Fitting an antibody to a TFIIS-type domain-containing protein

The surface this antibody covers is a patch of strands and neighbouring loops, where charged and hydrophobic side chains lie close together. It belongs to our target, a TFIIS-type domain-containing protein from Mycoplasmatota.

Target sequence: MLVGKKFGDLTVIENVGKRRISNISKYDTTHYLCECGCGNEIIVSEPSLEYNIVKDCGCTKFKRKISK

Starting antibody Fv: VH: QVQLVQSGAELKKPGSSVKVSCKASGYIFTNAAMNWVKQAPGQGLEWIGRISPLVVITHYNQDFKDKATLTVDKSTNTAYMELSSLRSEDTAVYYCARGGHRAFGDWGQGTLVTVSS VL: DIQMTQSPSTLSASVGDRVTITCKASENIDDELSWYQQKPGKAPKLLIYGASSLHTGVPSRFSGSGSGTDFTLTISSLQPDDFATYYCGQFETMPRTFGQGTKVEVK

Predicted structure:
């Protein structure tokens, strides 16, 4: 369960069920509603979050500052 | 650019209900959750909940789960908050606010709901 | 739920003063703290997000600092436009919670 966890500028809000990543995938995967720091919401697959493939919604607003 | 325009002030009797609207413009409505905030006279800010138009999922402050119902109409880019079983302590200004987990950057002008006997 | 406690509740100041408002969270919220300004009859206005990031269009005399549980809003030289009530809000968890407010008024 990833709800409440942070991945880059994304916070995981809700499990939105299983779906295919693409039409060539043999298996459904869990997807999550995520909220970016800018306020945009996107749906992200569990592997994309866990492997750090997707870390933001593509915006530049309200990003967490990179620490030294 | 982003505008959130709320419906006008309401004067209600105890036991009735009210539905406040928040019409959004200047962004893609399904891109962001709409939040609602209560401010009683002379008091601070209290988060009521949020609704995601993208997936039509709501999250409520537990204090409001039996008081407020949040809905959206994607065809009109409008969010709604209905308050039920109105009591005097529901008298407040109610704001809609767009924003993510970091801040509320855009606010409606507020809707005064007055409940009087 | 995370409680947010502001101090002071009311602050009297003169134009040109350095004003400092503090906000304390009941548990760690990292940097997920925002500051808002509100004038009577108006909606709150975002000043600072992420503890220290200045929102677009906010004058540079406003600054924020802190992390974890202790946060500060500073107005380096108070202007007439800055007499208002200020709120902090935490966005680390739901429900979102706010401090009780700090009213900055004319001395």
């Amino acid at each position: 369960m990833l709800v409440g966890k942070k991945f880059g500028d994304l916070t995981v809000i809700e499990n939105v069920g299983k779906r295919r990543i693409s039409n060539i995938s043999k298996y459904d995967t869990t997807h999550y509603l995520c909220e970016c720091g800018c306020g945009n919401e996107i749906i992200v697959s569990e592997p994309s979050l866990e492997y750090n493939i997707v870390k933001d919604c593509g915006c530049t607003k309200f990003k967490r500052k990179i620490s030294k | 650019q982003v505008q959130l325009v709320q419906s006008g002030a309401e004067l209600k009797k105890p036991g009735s209900s009210v539905k406040v609207s928040c019409k959004a413009s200047g962004y893609i409505f399904t891109n962001a959750a709409m939040n609602w905030v209560k401010q009683a006279p002379g008091q601070g800010l209290e988060w009521i909940g949020r609704i995601s138009p993208l997936v039509v999922i709501t999250h409520y402050n537990q204090d409001f789960k039996d008081k407020a119902t949040l809905t959206v109409d994607k065809s009109t880019n409008t969010a709604y908050m209905e308050l039920s079983s109105l009591r005097s302590e529901d008298t407040a200004v109610y704001y809609c606010a767009r924003g993510g987990h970091r801040a509320f950057g855009d606010w409606g002008q507020g809707t005064l709901v007055t409940v009087s006997s | 739920d995370i409680q947010m406690t502001q101090s002071p509740s009311t602050l009297s100041a003169s134009v040109g003063d350095r004003v400092t408002i503090t906000c304390k969270a009941s548990e760690n919220i990292d940097d997920e703290l925002s500051w808002y300004q509100q004038k009577p009859g108006k909606a709150p206005k975002l000043l600072i997000y992420g503890a220290s990031s200045l929102h677009t269009g906010v004058p540079s005399r406003f600054s924020g600092s802190g992390s974890g549980t202790d946060f500060t809003l500073t107005i380096s030289s108070l202007q007439p436009d800055d007499f208002a009530t200020y709120y902090c809000g935490q966005f680390e968890t739901m429900p979102r919670t706010f401090g009780q407010g700090t009213k900055v008024e004319v001395k």

Every structure and every effect on binding here comes from computation, not experiment. Numbering runs sequentially along each chain rather than following an antibody convention. Each design modifies the running best, initially the starting antibody.

Problem: Would heavy-chain serine 52 to asparagine in CDR-H2, with light-chain aspartate 30 to phenylalanine in CDR-L1, be a step backward?

Solution: Yes, predicted binding worsens greatly. Originally, heavy-chain Ser52 hydrogen-bonds to target Glu41, and light-chain Asp30 forms a salt bridge with target Lys6. The variant cannot be placed reliably, and we cannot tell which replacement is responsible.

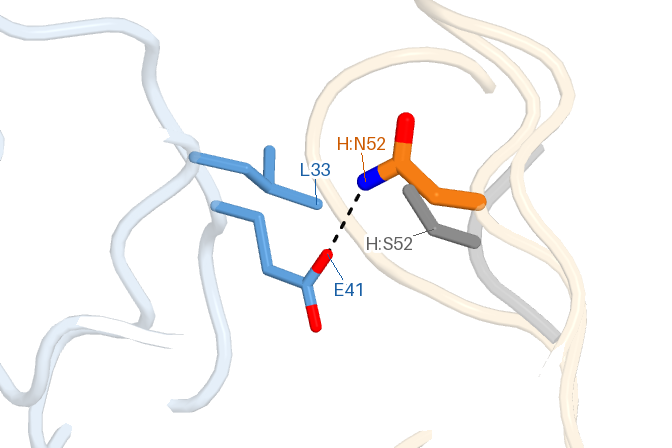
Heavy-chain serine 52 to asparagine, with the old side chain gray, the new one orange, and target Leu33 and Glu41 blue. These views use one predicted model apiece and draw its polar contacts as dashes; the text goes by what most predictions agree on, which may be fewer bonds.

Problem: Could you say whether the antibody attaches better after light-chain glutamate 32 to tyrosine, in CDR-L1?

Solution: No, it is predicted to attach about as before. A salt bridge with target Lys6 gives way to packing against that lysine, apparently an even trade. The running best stands.

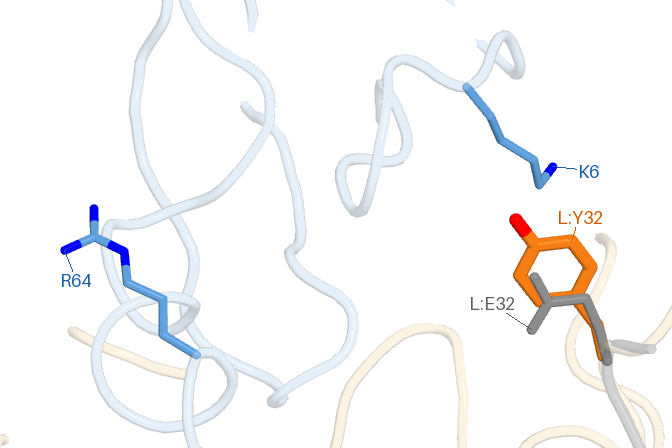
Light-chain glutamate 32 to tyrosine, with target Lys6 and Arg64.

Problem: Does light-chain tyrosine 49 to valine, in the framework, hurt binding?

Solution: Yes, it hurts predicted binding. The tyrosine has no consistent contact with the target, and the variant's placement is uncertain, so contacts do not explain the loss.

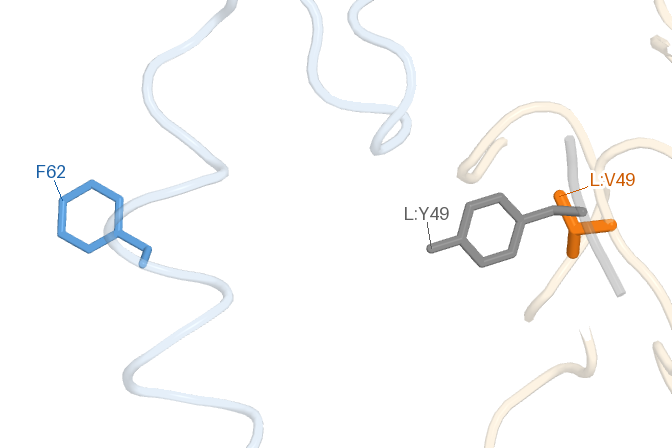
Light-chain tyrosine 49 to valine, with target Phe62.

Problem: Would light-chain tyrosine 49 to asparagine be a step backward?

Solution: No, the prediction is more like standing still, and we keep tyrosine. Neither residue steadily touches the target, although heavy-chain His101 now rests against target Glu35. An aromatic ring seems unnecessary here, so ring loss alone is unlikely to explain the valine result.

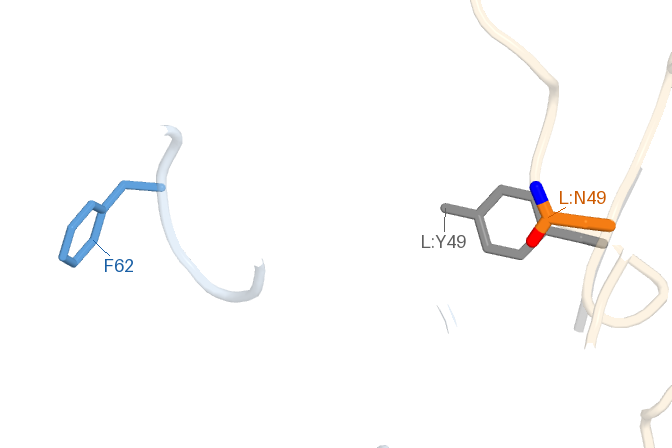
Light-chain tyrosine 49 to asparagine, with target Phe62.

Problem: Does the antibody attach better after heavy-chain arginine 50 to valine, in CDR-H2?

Solution: No, it is predicted to attach far less well. The arginine forms salt bridges with target Glu35 and Glu41, whereas the variant finds no dependable position. A short, uncharged valine presumably leaves this acidic patch without its positive partner.

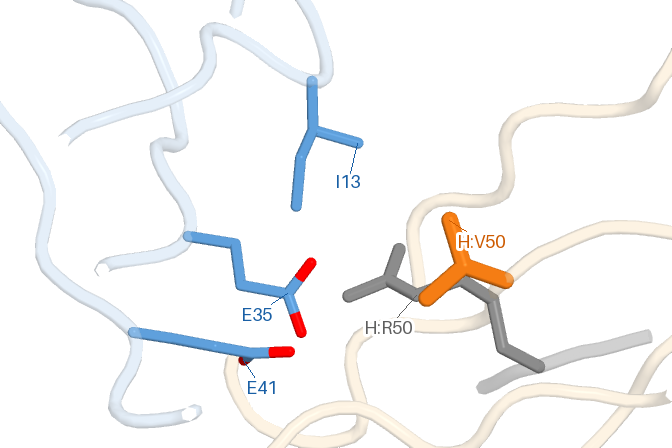
Heavy-chain arginine 50 to valine, with target Ile13, Glu35 and Glu41.

Problem: Does heavy-chain glycine 100 to threonine, in CDR-H3, hurt binding?

Solution: No, computed binding is essentially unchanged. Both residues merely graze the target around Gly39. Heavy-chain His101 gains a backbone hydrogen bond with target Cys38, and heavy-chain Arg102 a salt bridge with target Glu35. New contacts need not bring a net benefit, and glycine stays.

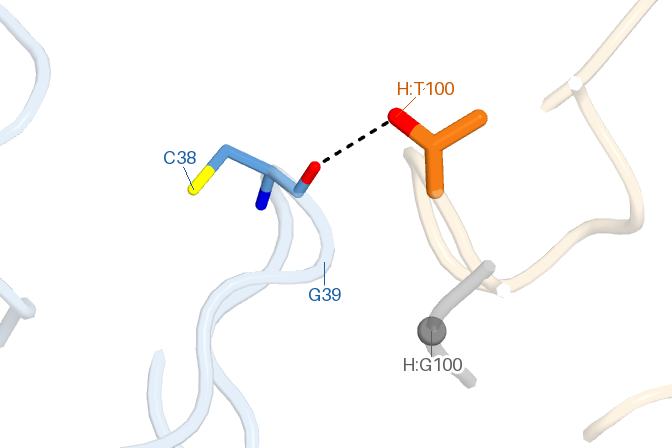
Heavy-chain glycine 100 to threonine, with target Cys38 and Gly39 and the old binder laid onto the new pose.

Problem: Would heavy-chain valine 55 to aspartate, in CDR-H2, set this binder back?

Solution: Yes, predicted binding falls sharply. Valine nestles against target Leu33, while the aspartate variant has no trustworthy pose. Burying a charge beside a hydrophobic side chain is probably costly.

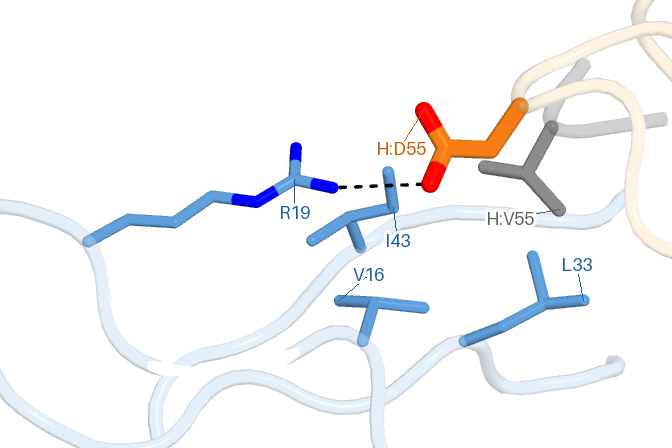
Heavy-chain valine 55 to aspartate, with target Val16, Arg19, Leu33 and Ile43.

Problem: Can you say whether attachment improves after light-chain phenylalanine 91 to tryptophan, in CDR-L3?

Solution: Yes, modelled attachment improves, and this becomes the running best. Phenylalanine makes no lasting target contact, but tryptophan, larger and carrying a ring NH, both presses against target Glu35 and hydrogen-bonds to it. Heavy-chain Arg102 may contribute too, gaining hydrogen bonds to target Thr11 and the backbone of target Asp9 and Gly37.

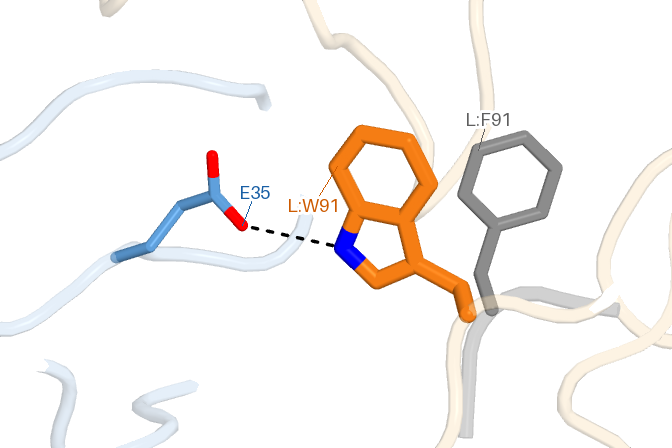
Light-chain phenylalanine 91 to tryptophan, with target Glu35.

Problem: Does light-chain glutamate 32 to tyrosine hurt binding with light-chain Trp91 in place?

Solution: No, it helps predicted binding and is carried forward. Packing again replaces the salt bridge with target Lys6, while heavy-chain Arg102 loses its hydrogen bond to target Thr11. These contacts do not explain the gain, but the earlier neutral result suggests that this tyrosine's value depends on the tryptophan.

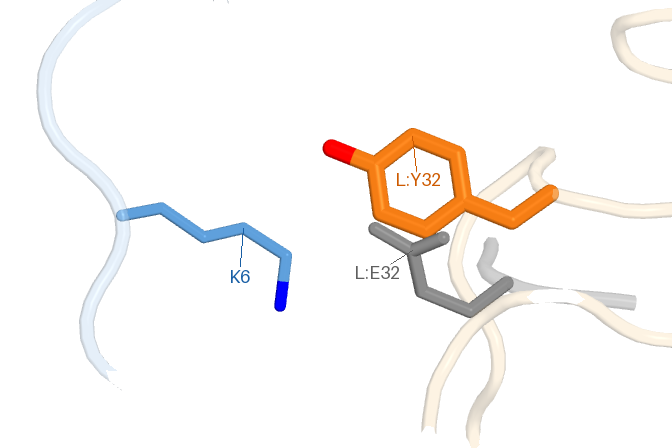
Light-chain glutamate 32 to tyrosine, with target Lys6.

Problem: Would heavy-chain alanine 32 to asparagine in CDR-H1, with heavy-chain glycine 99 to threonine in CDR-H3, be a step backward?

Solution: No, it is a predicted step forward, and both join the running best. Where alanine only brushes the target, asparagine's amide hydrogen-bonds to target Asn40 and the backbone of Gly39. Position 99 touches lightly before and after. Meanwhile, heavy-chain His101 loses a backbone hydrogen bond with target Gly37, and light-chain Arg96 a salt bridge with target Glu35. The new bonds may outweigh these losses, but neither replacement can be credited alone.

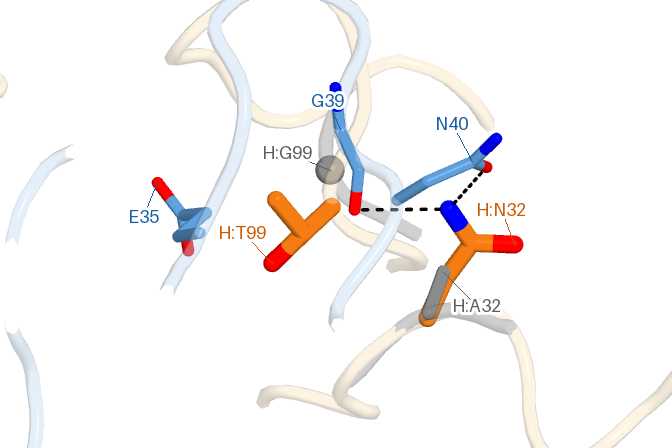
Heavy-chain alanine 32 to asparagine and glycine 99 to threonine, with target Glu35, Gly39 and Asn40.

Problem: Does the antibody hold on better after heavy-chain histidine 101 to asparagine, in CDR-H3?

Solution: No, its predicted hold is about as before, so histidine remains. Either residue makes a backbone-to-backbone hydrogen bond with target Cys38, which probably explains why the exchange matters little.

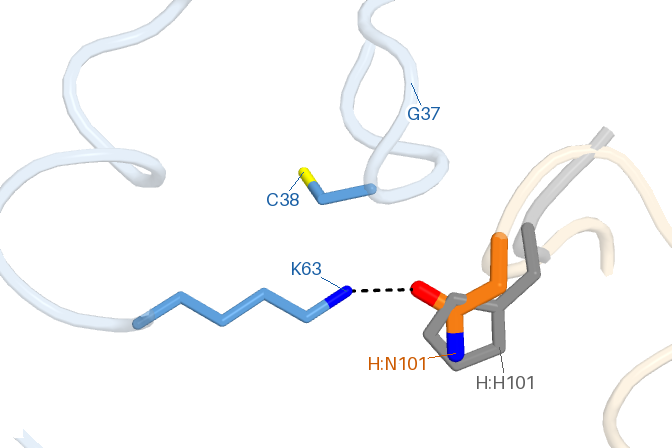
Heavy-chain histidine 101 to asparagine, with target Gly37, Cys38 and Lys63.

Problem: Does heavy-chain serine 52 to glycine hurt binding?

Solution: Yes, it hurts predicted binding badly. Without the hydroxyl, the hydrogen bond to target Glu41 dwindles to a faint touch. Heavy-chain Ile57 gains packing with target Leu33, but heavy-chain Val55 loses its packing with target Val16, and heavy-chain Arg102 its backbone bond with target Gly37. Serine may therefore help seat the wider interface.

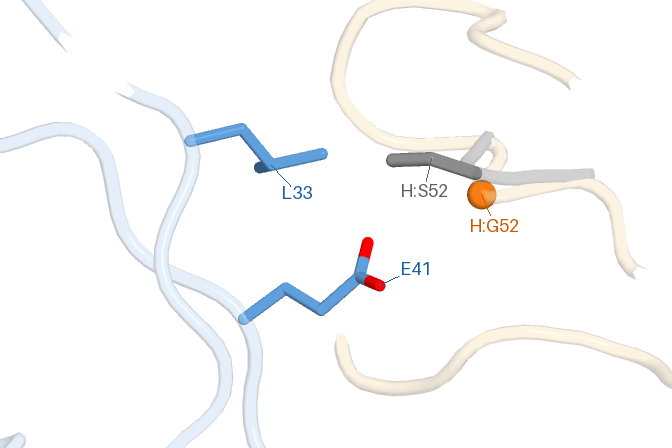
Heavy-chain serine 52 to glycine, with target Leu33 and Glu41.

Problem: Would light-chain tryptophan 91 to phenylalanine be a step backward?

Solution: Yes, computed binding worsens. Phenylalanine scarcely reaches target Glu35, giving up both the hydrogen bond and the packing. Heavy-chain Arg50 regains a salt bridge with that glutamate, apparently too little compensation.

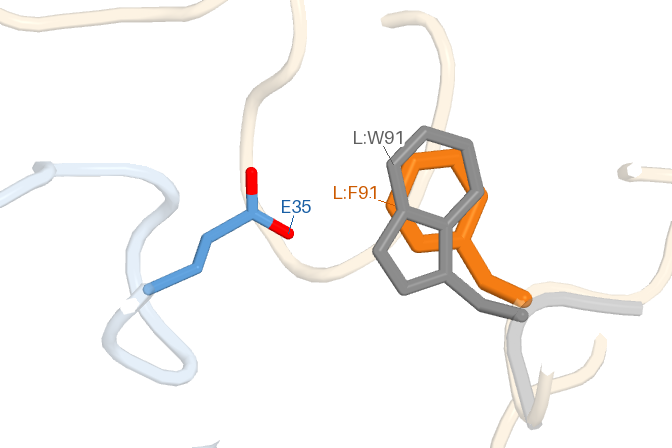
Light-chain tryptophan 91 to phenylalanine, with target Glu35.

Problem: Could you say whether the antibody attaches better after heavy-chain glycine 105 to alanine, in CDR-H3?

Solution: No, expected attachment is much the same, and glycine is retained. Neither residue makes steady contact, so the extra methyl group seems to be simply tolerated.

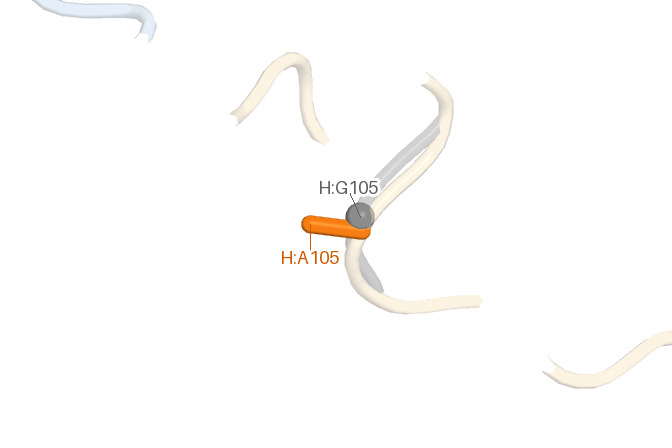
Heavy-chain glycine 105 to alanine, with no target residue close enough to draw.

Problem: Does heavy-chain valine 55 to isoleucine, together with heavy-chain threonine 99 to tyrosine, hurt binding?

Solution: Yes, predicted binding suffers greatly. Like valine, isoleucine lies against target Val16, Leu33 and Ile43. Tyrosine presses on target Glu35 and Gly39, which threonine only skims. Heavy-chain Arg50 and light-chain Arg96 regain salt bridges with target Glu35, and heavy-chain His101 its backbone bond with target Gly37, but light-chain Trp91 loses its hold on that glutamate. Tyrosine may displace the tryptophan, though the paired replacements leave the cause open.

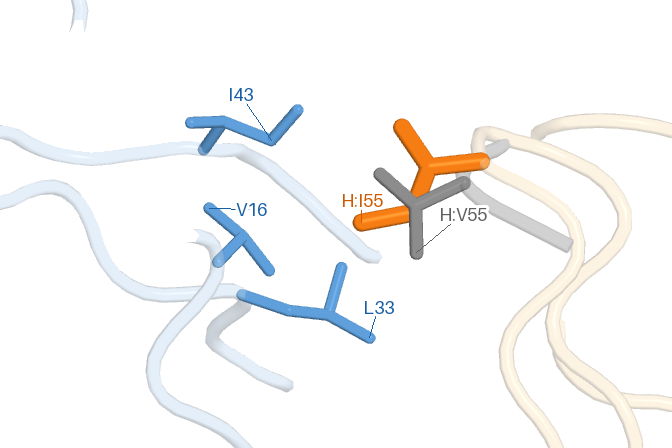
Heavy-chain valine 55 to isoleucine, with target Val16, Leu33 and Ile43.

Problem: Would heavy-chain serine 52 to phenylalanine set this binder back?

Solution: Yes, predicted binding is far worse, and no reliable pose emerges. Phenylalanine cannot reproduce serine's hydrogen bond to target Glu41 and may be too bulky. A need for a small hydrogen-bond donor would fit the asparagine, glycine and phenylalanine designs alike.

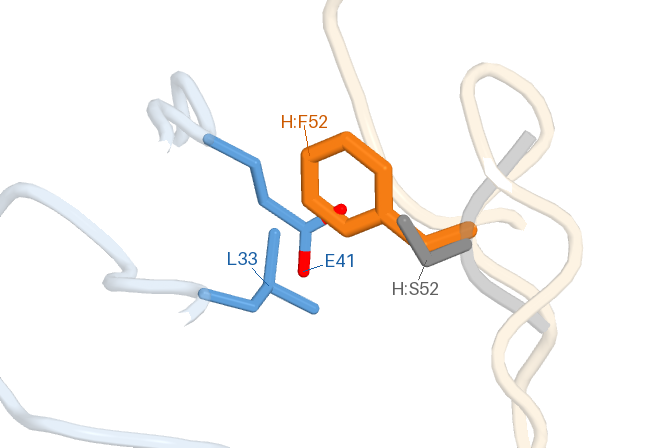
Heavy-chain serine 52 to phenylalanine, laid onto the earlier design's pose, with target Leu33 and Glu41.

The overall best design carries light-chain Tyr32 and Trp91 with heavy-chain Asn32 and Thr99. It is predicted to bind far better than the starting antibody, through a confidently modelled interface.

Final sequence: VH: QVQLVQSGAELKKPGSSVKVSCKASGYIFTNNAMNWVKQAPGQGLEWIGRISPLVVITHYNQDFKDKATLTVDKSTNTAYMELSSLRSEDTAVYYCARTGHRAFGDWGQGTLVTVSS VL: DIQMTQSPSTLSASVGDRVTITCKASENIDDYLSWYQQKPGKAPKLLIYGASSLHTGVPSRFSGSGSGTDFTLTISSLQPDDFATYYCGQWETMPRTFGQGTKVEVK

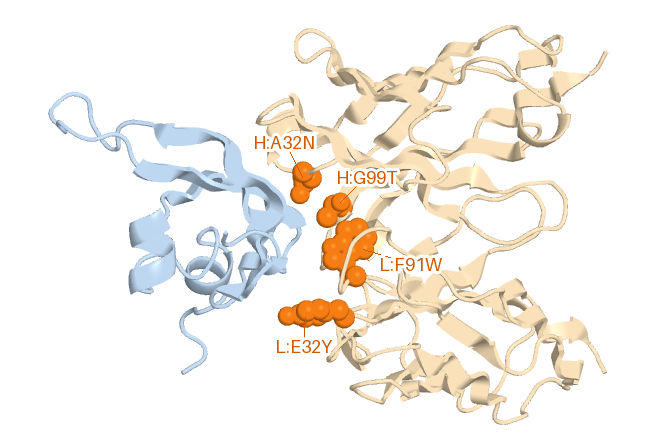
The whole final complex, with the target pale blue, the binder pale orange, and side chains that differ from the start as orange spheres.

So what does this target want? The predictions favor partners for its glutamates: a positive heavy-chain Arg50 and a small, hydroxyl-bearing heavy-chain Ser52 for target Glu41, and a hydrogen-bonding aromatic, light-chain Trp91, for target Glu35. Hydrophobic heavy-chain Leu54 and Val55 cover the strand surface around target Ile43, while light-chain Tyr32 and Glu92 offer target Lys6 packing and opposite charge. Heavy-chain Asn32, favored together with Thr99, supplies an amide for target Gly39 and Asn40, and the CDR-H3 backbone pairs with target Gly37 and Cys38.

The predictions argue against removing the charge at heavy-chain 50, shrinking or enlarging heavy-chain 52, putting an acid at heavy-chain 55, or using valine at light-chain 49. They also disfavor adding bulk at heavy-chain 55 and 99 together, which gains contacts but parts light-chain Trp91 from target Glu35.